An antibody that covers greasy and charged groups side by side has a chemical problem: burying hydrocarbon pays, but each polar group stripped of water needs a new partner. This site on a DUF6194 domain-containing protein from Deinococcus poses that problem, mixing aromatic rings and methionines with arginines and acids.

Target: MNEEELLSTLFALFPHAVKVTSGGTTFWFAAGDRRQMMPFLTLVTDDEHDAASNLGRPGVYRLNVGLSADEYRGRFGPPPPALGDGQTAVPGHDPAALDVLMPHPVYSALYWACVLSPSPATLARLTPLLLAAYDRASRRVRSGT

Starting antibody Fv: VH: QVQLQESGPGLVAPSQSLSITCTVSGFSLTSFNVNWVRQPPGKGLEWLGMITGDDGALYNSALKSRLSISKDNSKSQVFLKMNSLHTDDTARYYCARFAYQALDYWGQGTTLTVSS VL: DIVLTQSPASLSASVGETVTITCRASGNVGNFLAWYQQKQGKSPQLLVYYASKLADGVPSRFSGSGSGTQYSLKINSLQPEDFGSYYCQHNYMFLGTFGGGTKLEIK

Predicted structure:
Amino acid sequence: MNEEELLSTLFALFPHAVKVTSGGTTFWFAAGDRRQMMPFLTLVTDDEHDAASNLGRPGVYRLNVGLSADEYRGRFGPPPPALGDGQTAVPGHDPAALDVLMPHPVYSALYWACVLSPSPATLARLTPLLLAAYDRASRRVRSGT
Amino acid sequence: QVQLQESGPGLVAPSQSLSITCTVSGFSLTSFNVNWVRQPPGKGLEWLGMITGDDGALYNSALKSRLSISKDNSKSQVFLKMNSLHTDDTARYYCARFAYQALDYWGQGTTLTVSS
Amino acid sequence: DIVLTQSPASLSASVGETVTITCRASGNVGNFLAWYQQKQGKSPQLLVYYASKLADGVPSRFSGSGSGTQYSLKINSLQPEDFGSYYCQHNYMFLGTFGGGTKLEIK
């Protein structure tokens, strides 16, 4: 699906999320998260911060989501040790492949996953993970001191 | 009051390992990320790594696999470990709380000297 | 990898002057740019977050500005307690990077 269709879907799913755009990245924070310390979802449209997914291709973007450790391990096994810049972080996955949920090429050690330019069917299958990420982020906001 | 306090060995020989403890109060380690930063004498600040509320950790790529960050939520403690120390690792080591896409509270720091 | 380049590396100014310190990013960092003050022998302290928001307790003579790749910290009516080192920092998601620092000396 194109970027406009994706954003329309995300706005409908998360009408109260705090959205911040910084450069080529849109960050989604739980409602009431004034400190904006951890987004639950990001949308990246350029290679300014990492080039692992080759986002210079026309119409290609990367949707990123924070998973729980159990969600991540159940889908991908344990993440590799943190490697920093993330250009080659996770064997067995092509970080430039479209429409495939995979470990985040940089933040897999933090249980992040990503999908490039998902189809509507793929996004529908991922929606429970997106909703769970929002719920976890909301609980952190309420339990913060 | 939000507070962070580092404690470490002070003096360590080259090739040995470092362990520094950051004790926090006034916030929960399950709700906030904690970062580690060091400063060699007379030099600038260098980001070392971080740990999330969900125990995920990420490290400065230049330090490769020498670093390990862990925590004990029930004791309000974060641990920085570094192996294979060099004299270049001589620095003041800080822990800091992450909020507002910044480090809003810092510990006093603890000095590590790596000398034979 | 975002690299932050601060200038000048050092600066001398008199009390009452206005000074500007710059931070240039190698890529677009948006609003995720922070400034810290470090007085001699002390820990860094947050001055500015989100490029332009003052942290609690920071005097209004400090201001941050900029967008994209160009950012500035301005200190109006410099006071004796303002001497020390200043660092910009960018945090993108979980990765942090610091500028090289600017040492401010008061004449």

Residues are numbered sequentially along each chain. All structures and binding changes here are a computer model's predictions, not laboratory observations. Each step alters the best design so far, called the parent.

## Step 1: Two CDR-L3 rings

We begin with heavy-chain M50L and light-chain Y92L+F94Q. M50 grazes target L110, Y92 hydrogen-bonds to target T25 and Y107 and lies against F27 and H49, and F94 nestles among target M38, Y107, L110 and W112.

The predicted loss is large, and the parent stays. L50 loses contact, L92 keeps only target F27, and Q94 turns to target H49. Stripping rings from a hydrophobic surface is the likely cost.

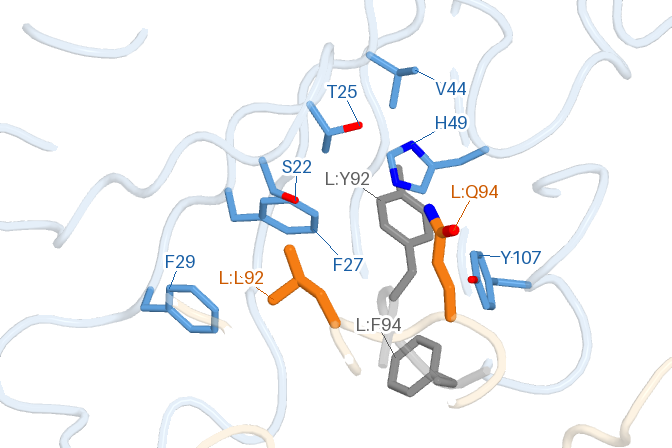
Light-chain Y92L+F94Q near target T25, F27, H49 and Y107, with old side chains gray, new ones orange and target residues blue. Dashes in these pictures mark polar contacts in a single prediction; the text goes by what most predictions agree on, which may be fewer bonds.

## Step 2: Three threonines

Next come heavy-chain S31T and light-chain N31T+K53T. S31 hydrogen-bonds to target S143, N31 bonds through its backbone to target S22, and K53 makes no lasting contact.

A predicted gain makes this the parent. Heavy-chain T31 now meets target M37 and G144, while the light-chain threonines touch little or nothing. The added heavy-chain methyl may help, but no change is tested alone.

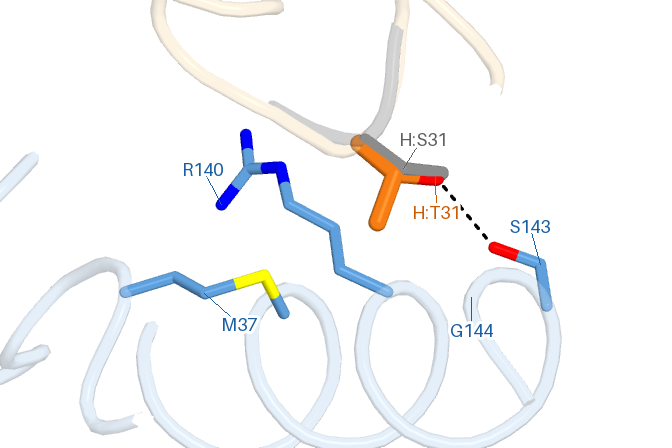
Heavy-chain S31T beside target M37, S143 and G144.

## Step 3: Polar groups in CDR-L1

Light-chain G27N+F32Y alters a glycine skimming target E48 and a ring resting on target V20 and F27.

The result is a predicted loss, so both are dropped. N27 bonds to target E48 and Y32 to target Q36, but Y32 leaves V20, and light-chain F94 loses target Y107 and W112. The new bonds may not repay the lost packing.

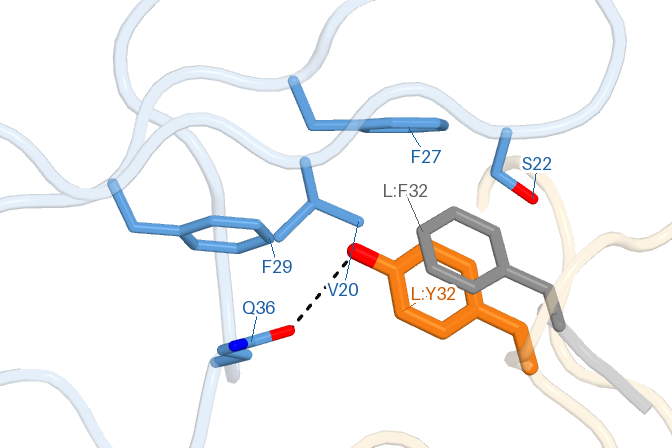
Light-chain F32Y with target V20, F27 and Q36.

## Step 4: Along an arginine

Heavy-chain A99P+Y100H replaces two residues lying against target R35, with Y100 also bonded to it backbone to backbone.

The model predicts a loss, and the parent stands. H100 keeps that bond and adds others to the target's R34 and R35 backbone, while P99 hardly reaches R35. Proline's rigidity may suit this loop poorly.

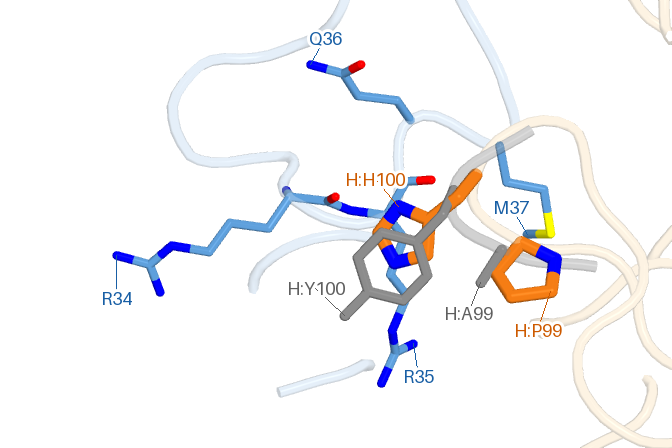
Heavy-chain A99P+Y100H along target R34 to M37.

## Step 5: The end of CDR-L3

In light-chain L95I+G96A, the old leucine touches target D85 and Y107, and the glycine has no stable contact.

This pair brings a predicted gain and is carried forward. The new residues touch little, but heavy-chain F98 regains target M37 and light-chain F32 reaches target F29. The benefit may be indirect, through a firmer loop.

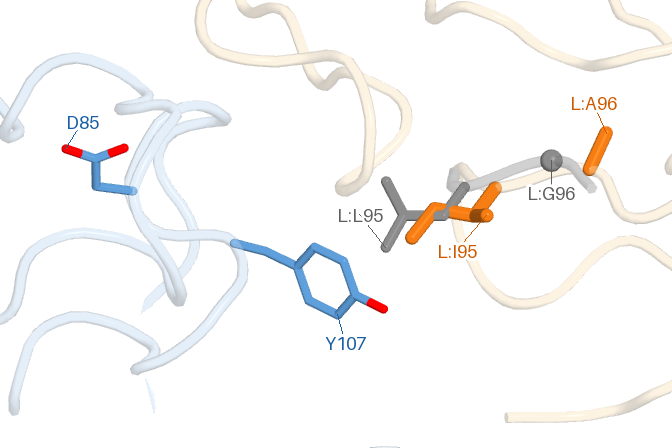
Light-chain L95I+G96A near target D85 and Y107.

## Step 6: Around a histidine

Light-chain G27Y+Y92E changes the glycine near target E48 and the tyrosine spanning target T25, F27 and H49.

A predicted loss rules the pair out. Both new residues hydrogen-bond to target H49, but the T25 bond disappears. Glutamate is probably also costly to bury beside the target's F27 ring.

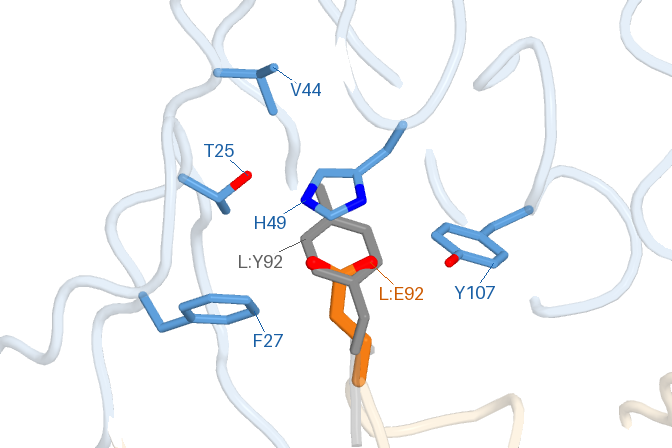
Light-chain Y92E with target T25, F27 and H49.

## Step 7: Three light touches

Heavy-chain F27K+T52V joins light-chain I95L. The old residues only brush target T145, L110 and Y107, respectively.

Together they give a predicted loss and are discarded. K27 makes no contact, V52 meets target M38 and L110, and L95 leans on target Y107. Light-chain F94, however, loses target Y107 and W112, which may outweigh the new packing.

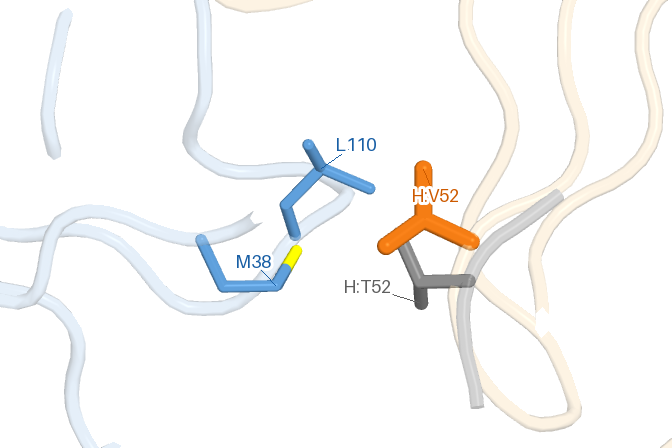
Heavy-chain T52V beside target M38 and L110.

## Step 8: More flexible residues

Heavy-chain F98M and light-chain I95G replace a ring against target M37 and an isoleucine grazing target Y107.

The parent survives, as a loss is predicted. M98 scarcely meets target M37, and G95 touches nothing consistently. Less packing and more flexibility could both contribute.

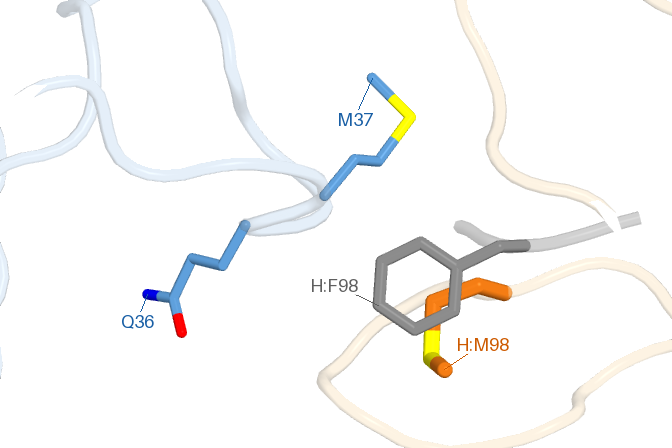
Heavy-chain F98M near target Q36 and M37.

## Step 9: Two tyrosines

Here heavy-chain Y100N accompanies light-chain Y92L. Y100 lies along target R34 and R35, while Y92 contacts target T25, F27 and H49.

The pair is set aside with a predicted loss. N100 retains the backbone bond to target R35. L92 still touches target F27 and H49 but cannot hydrogen-bond to T25, a plausible cost.

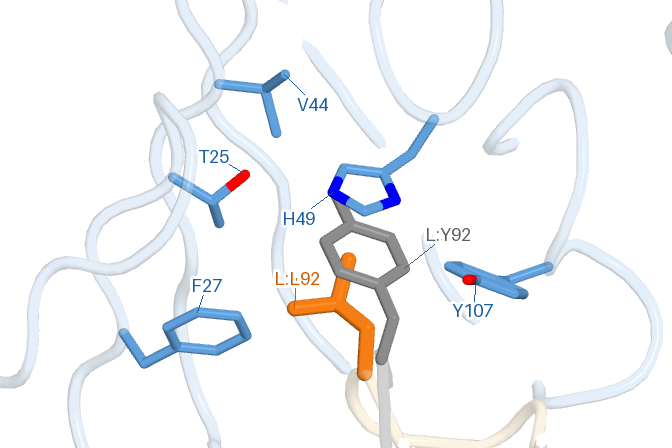
Light-chain Y92L with target T25, F27 and H49.

## Step 10: Smaller and larger

Heavy-chain F32V shrinks a ring on target R35 and M37. Light-chain Y50W enlarges one that hydrogen-bonds to target R34 and Q36.

Predicted binding is essentially level, so the parent remains. V32 only grazes target M37, and W50 rests on target Q36 without those bonds. The contacts do not explain why this costs so little.

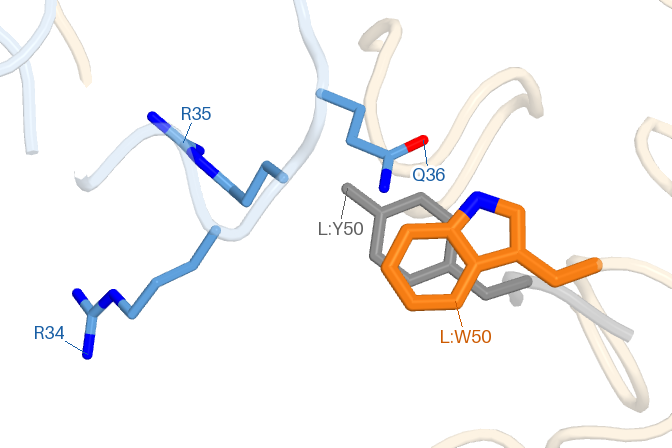
Light-chain Y50W beside target R34, R35 and Q36.

## Step 11: Extending CDR-H2

Heavy-chain G56Q comes with light-chain T31S. G56 skims target A109 and L110, and T31 skims target V20.

The model predicts no real change, and neither is kept. Q56 reaches target L110 and hydrogen-bonds to Y111, while S31 still skims V20. The new bond may merely replace one to water.

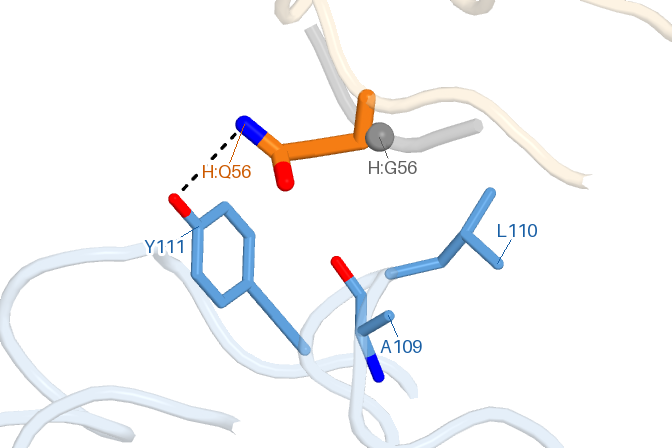
Heavy-chain G56Q with target A109, L110 and Y111.

## Step 12: Two asparagines

Heavy-chain T31N+Y100N changes a threonine loosely touching target M37 and S143, and the tyrosine along target R34 and R35.

Predicted binding holds steady, as does the parent. N31 bonds to target S143 and T145, and N100 keeps its backbone bond to target R35. Unless N31 is compensating, the Y100 ring is dispensable, pointing to light-chain Y92L as the problem in step 9.

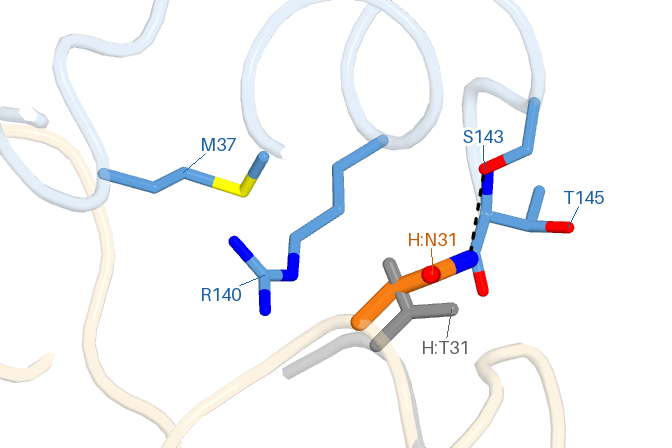
Heavy-chain T31N near target M37, S143 and T145.

## Step 13: Three added rings

We try heavy-chain A57Y with light-chain V29H+M93Y. A57 brushes target A82, A109 and L110, and V29's backbone bonds to target S22. M93 sits among target F27, P39, T42, Y107 and W112.

A loss is predicted, and all are dropped. Y57 meets target A109, and H29 bonds to target H49. Y93 bonds to target T42 and N64 but leaves P39 and W112, suggesting that flexible methionine fits this pocket better.

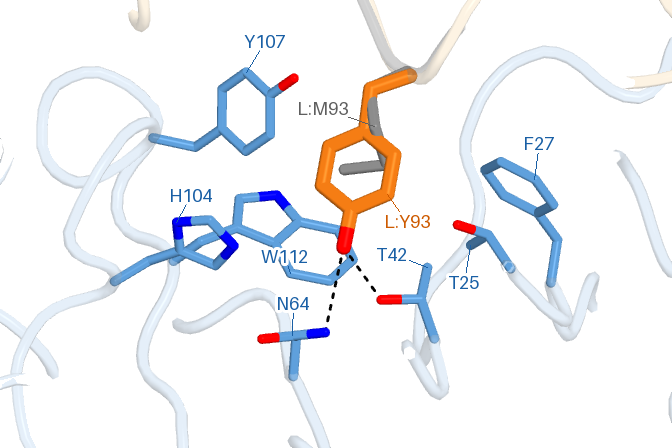
Light-chain M93Y among target F27, T42, N64, Y107 and W112.

## Step 14: Three aromatic positions

Heavy-chain F98L is combined with light-chain F32H+Y92L. F98 covers target M37, F32 covers target V20, F27 and F29, and Y92 bridges target T25, F27 and H49.

The parent stays after a large predicted loss. L98 hardly touches target M37, H32 gives up target V20 and F29, and L92 lacks the bond to target T25. These costs probably accumulate.

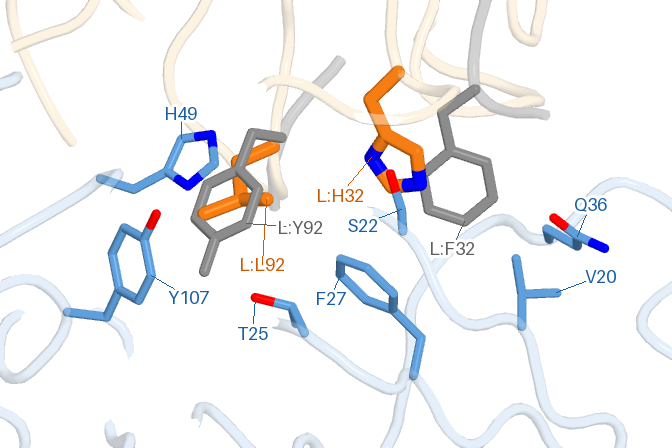
Light-chain F32H+Y92L near target V20, S22, T25, F27 and H49.

## Step 15: Proline and tryptophan

Light-chain G30P+Y49W alters a glycine just reaching target S22 and a framework tyrosine with no regular contact.

With no appreciable predicted change, the parent is retained. P30 settles against target S22 and F27, and W49 brushes target R34. Light-chain N28 loses target G23, perhaps cancelling any benefit.

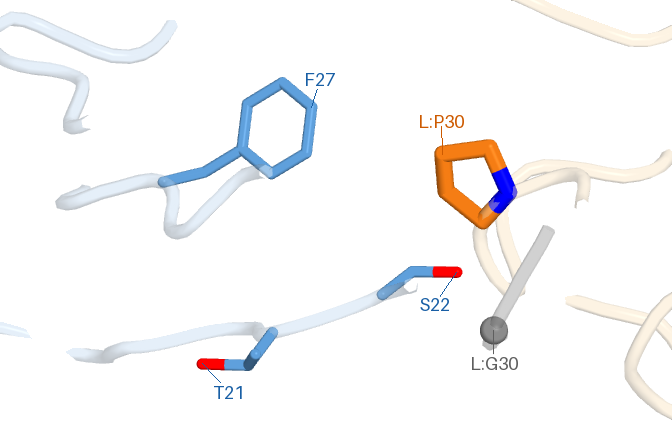
Light-chain G30P beside target S22 and F27.

## Step 16: A hydroxyl and an acid

Heavy-chain F32Y+T52D changes the ring on target R35 and M37 and the threonine grazing target L110.

The pair earns a predicted gain and becomes the parent. Y32 keeps its packing and adds a hydrogen bond to target R35, while D52 lies against target L110. Adding a bond without losing contact is a plausible reason, though D52 may contribute.

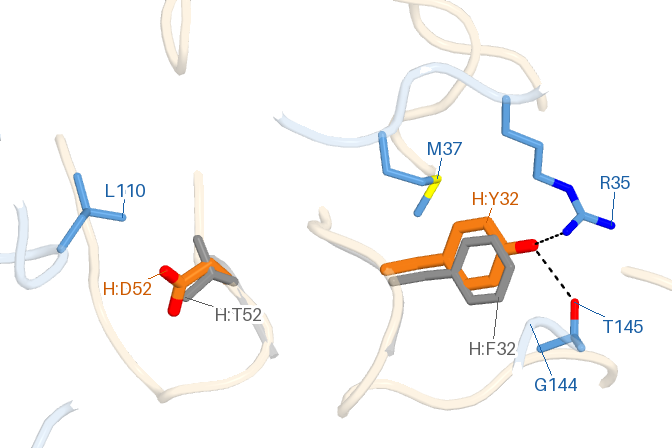
Heavy-chain F32Y+T52D with target R35, M37 and L110.

## Step 17: Two charges

Heavy-chain Y100D and light-chain Y92R replace the tyrosine along target R35 and the one spanning target T25, F27 and H49.

The outcome is a predicted loss, leaving the parent in place. D100 forms a salt bridge with target R35, but heavy-chain Y32 loses its bond there. R92 bonds to target S22, T25 and H49 yet abandons F27, so polar contacts alone seem unable to replace the ring.

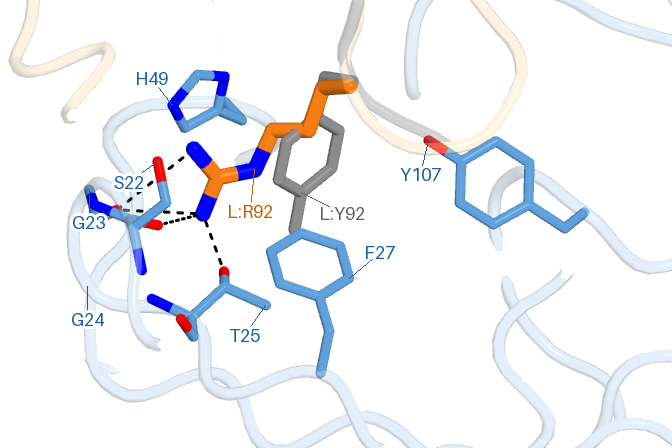
Light-chain Y92R with target S22, T25, F27 and H49.

## What the site wants

The best design comes from step 16. It carries heavy-chain S31T+F32Y+T52D and light-chain N31T+K53T+L95I+G96A, a large predicted gain over the start.

Final design: VH: QVQLQESGPGLVAPSQSLSITCTVSGFSLTTYNVNWVRQPPGKGLEWLGMIDGDDGALYNSALKSRLSISKDNSKSQVFLKMNSLHTDDTARYYCARFAYQALDYWGQGTTLTVSS VL: DIVLTQSPASLSASVGETVTITCRASGNVGTFLAWYQQKQGKSPQLLVYYASTLADGVPSRFSGSGSGTQYSLKINSLQPEDFGSYYCQHNYMFIATFGGGTKLEIK

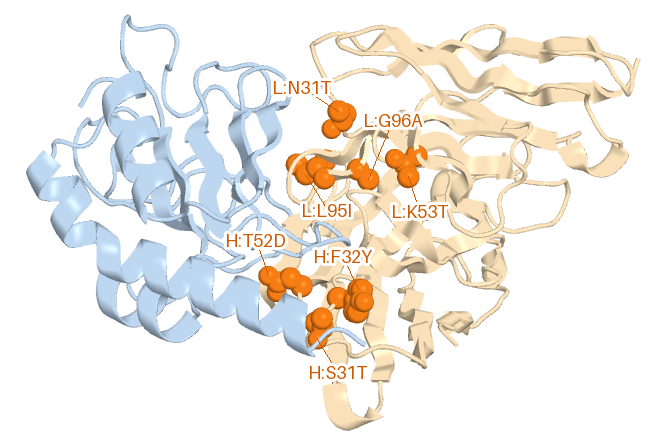
The final complex, with the target pale blue, the antibody pale orange and side chains differing from the start as orange spheres.

The predictions favor a hydrophobic light-chain core: phenylalanine at 32 over target V20, F27 and F29, methionine at 93 reaching target P39 and W112, and phenylalanine at 94 among target M38, Y107, L110 and W112. Light-chain 92 appears to need tyrosine, which both covers target F27 and bonds to T25. Every replacement there comes with a predicted loss, though always alongside other changes. Isoleucine and alanine at light-chain 95 and 96 are favored as a pair.

On the heavy chain, the predictions favor phenylalanine at 98 against target M37, and tyrosine at 32, bonding to target R35, together with aspartate at 52. Position 100 seems to serve mainly through its backbone. Avoid trading core packing for hydrogen bonds or charges, and do not assume that extra contacts at the rim will improve predicted binding.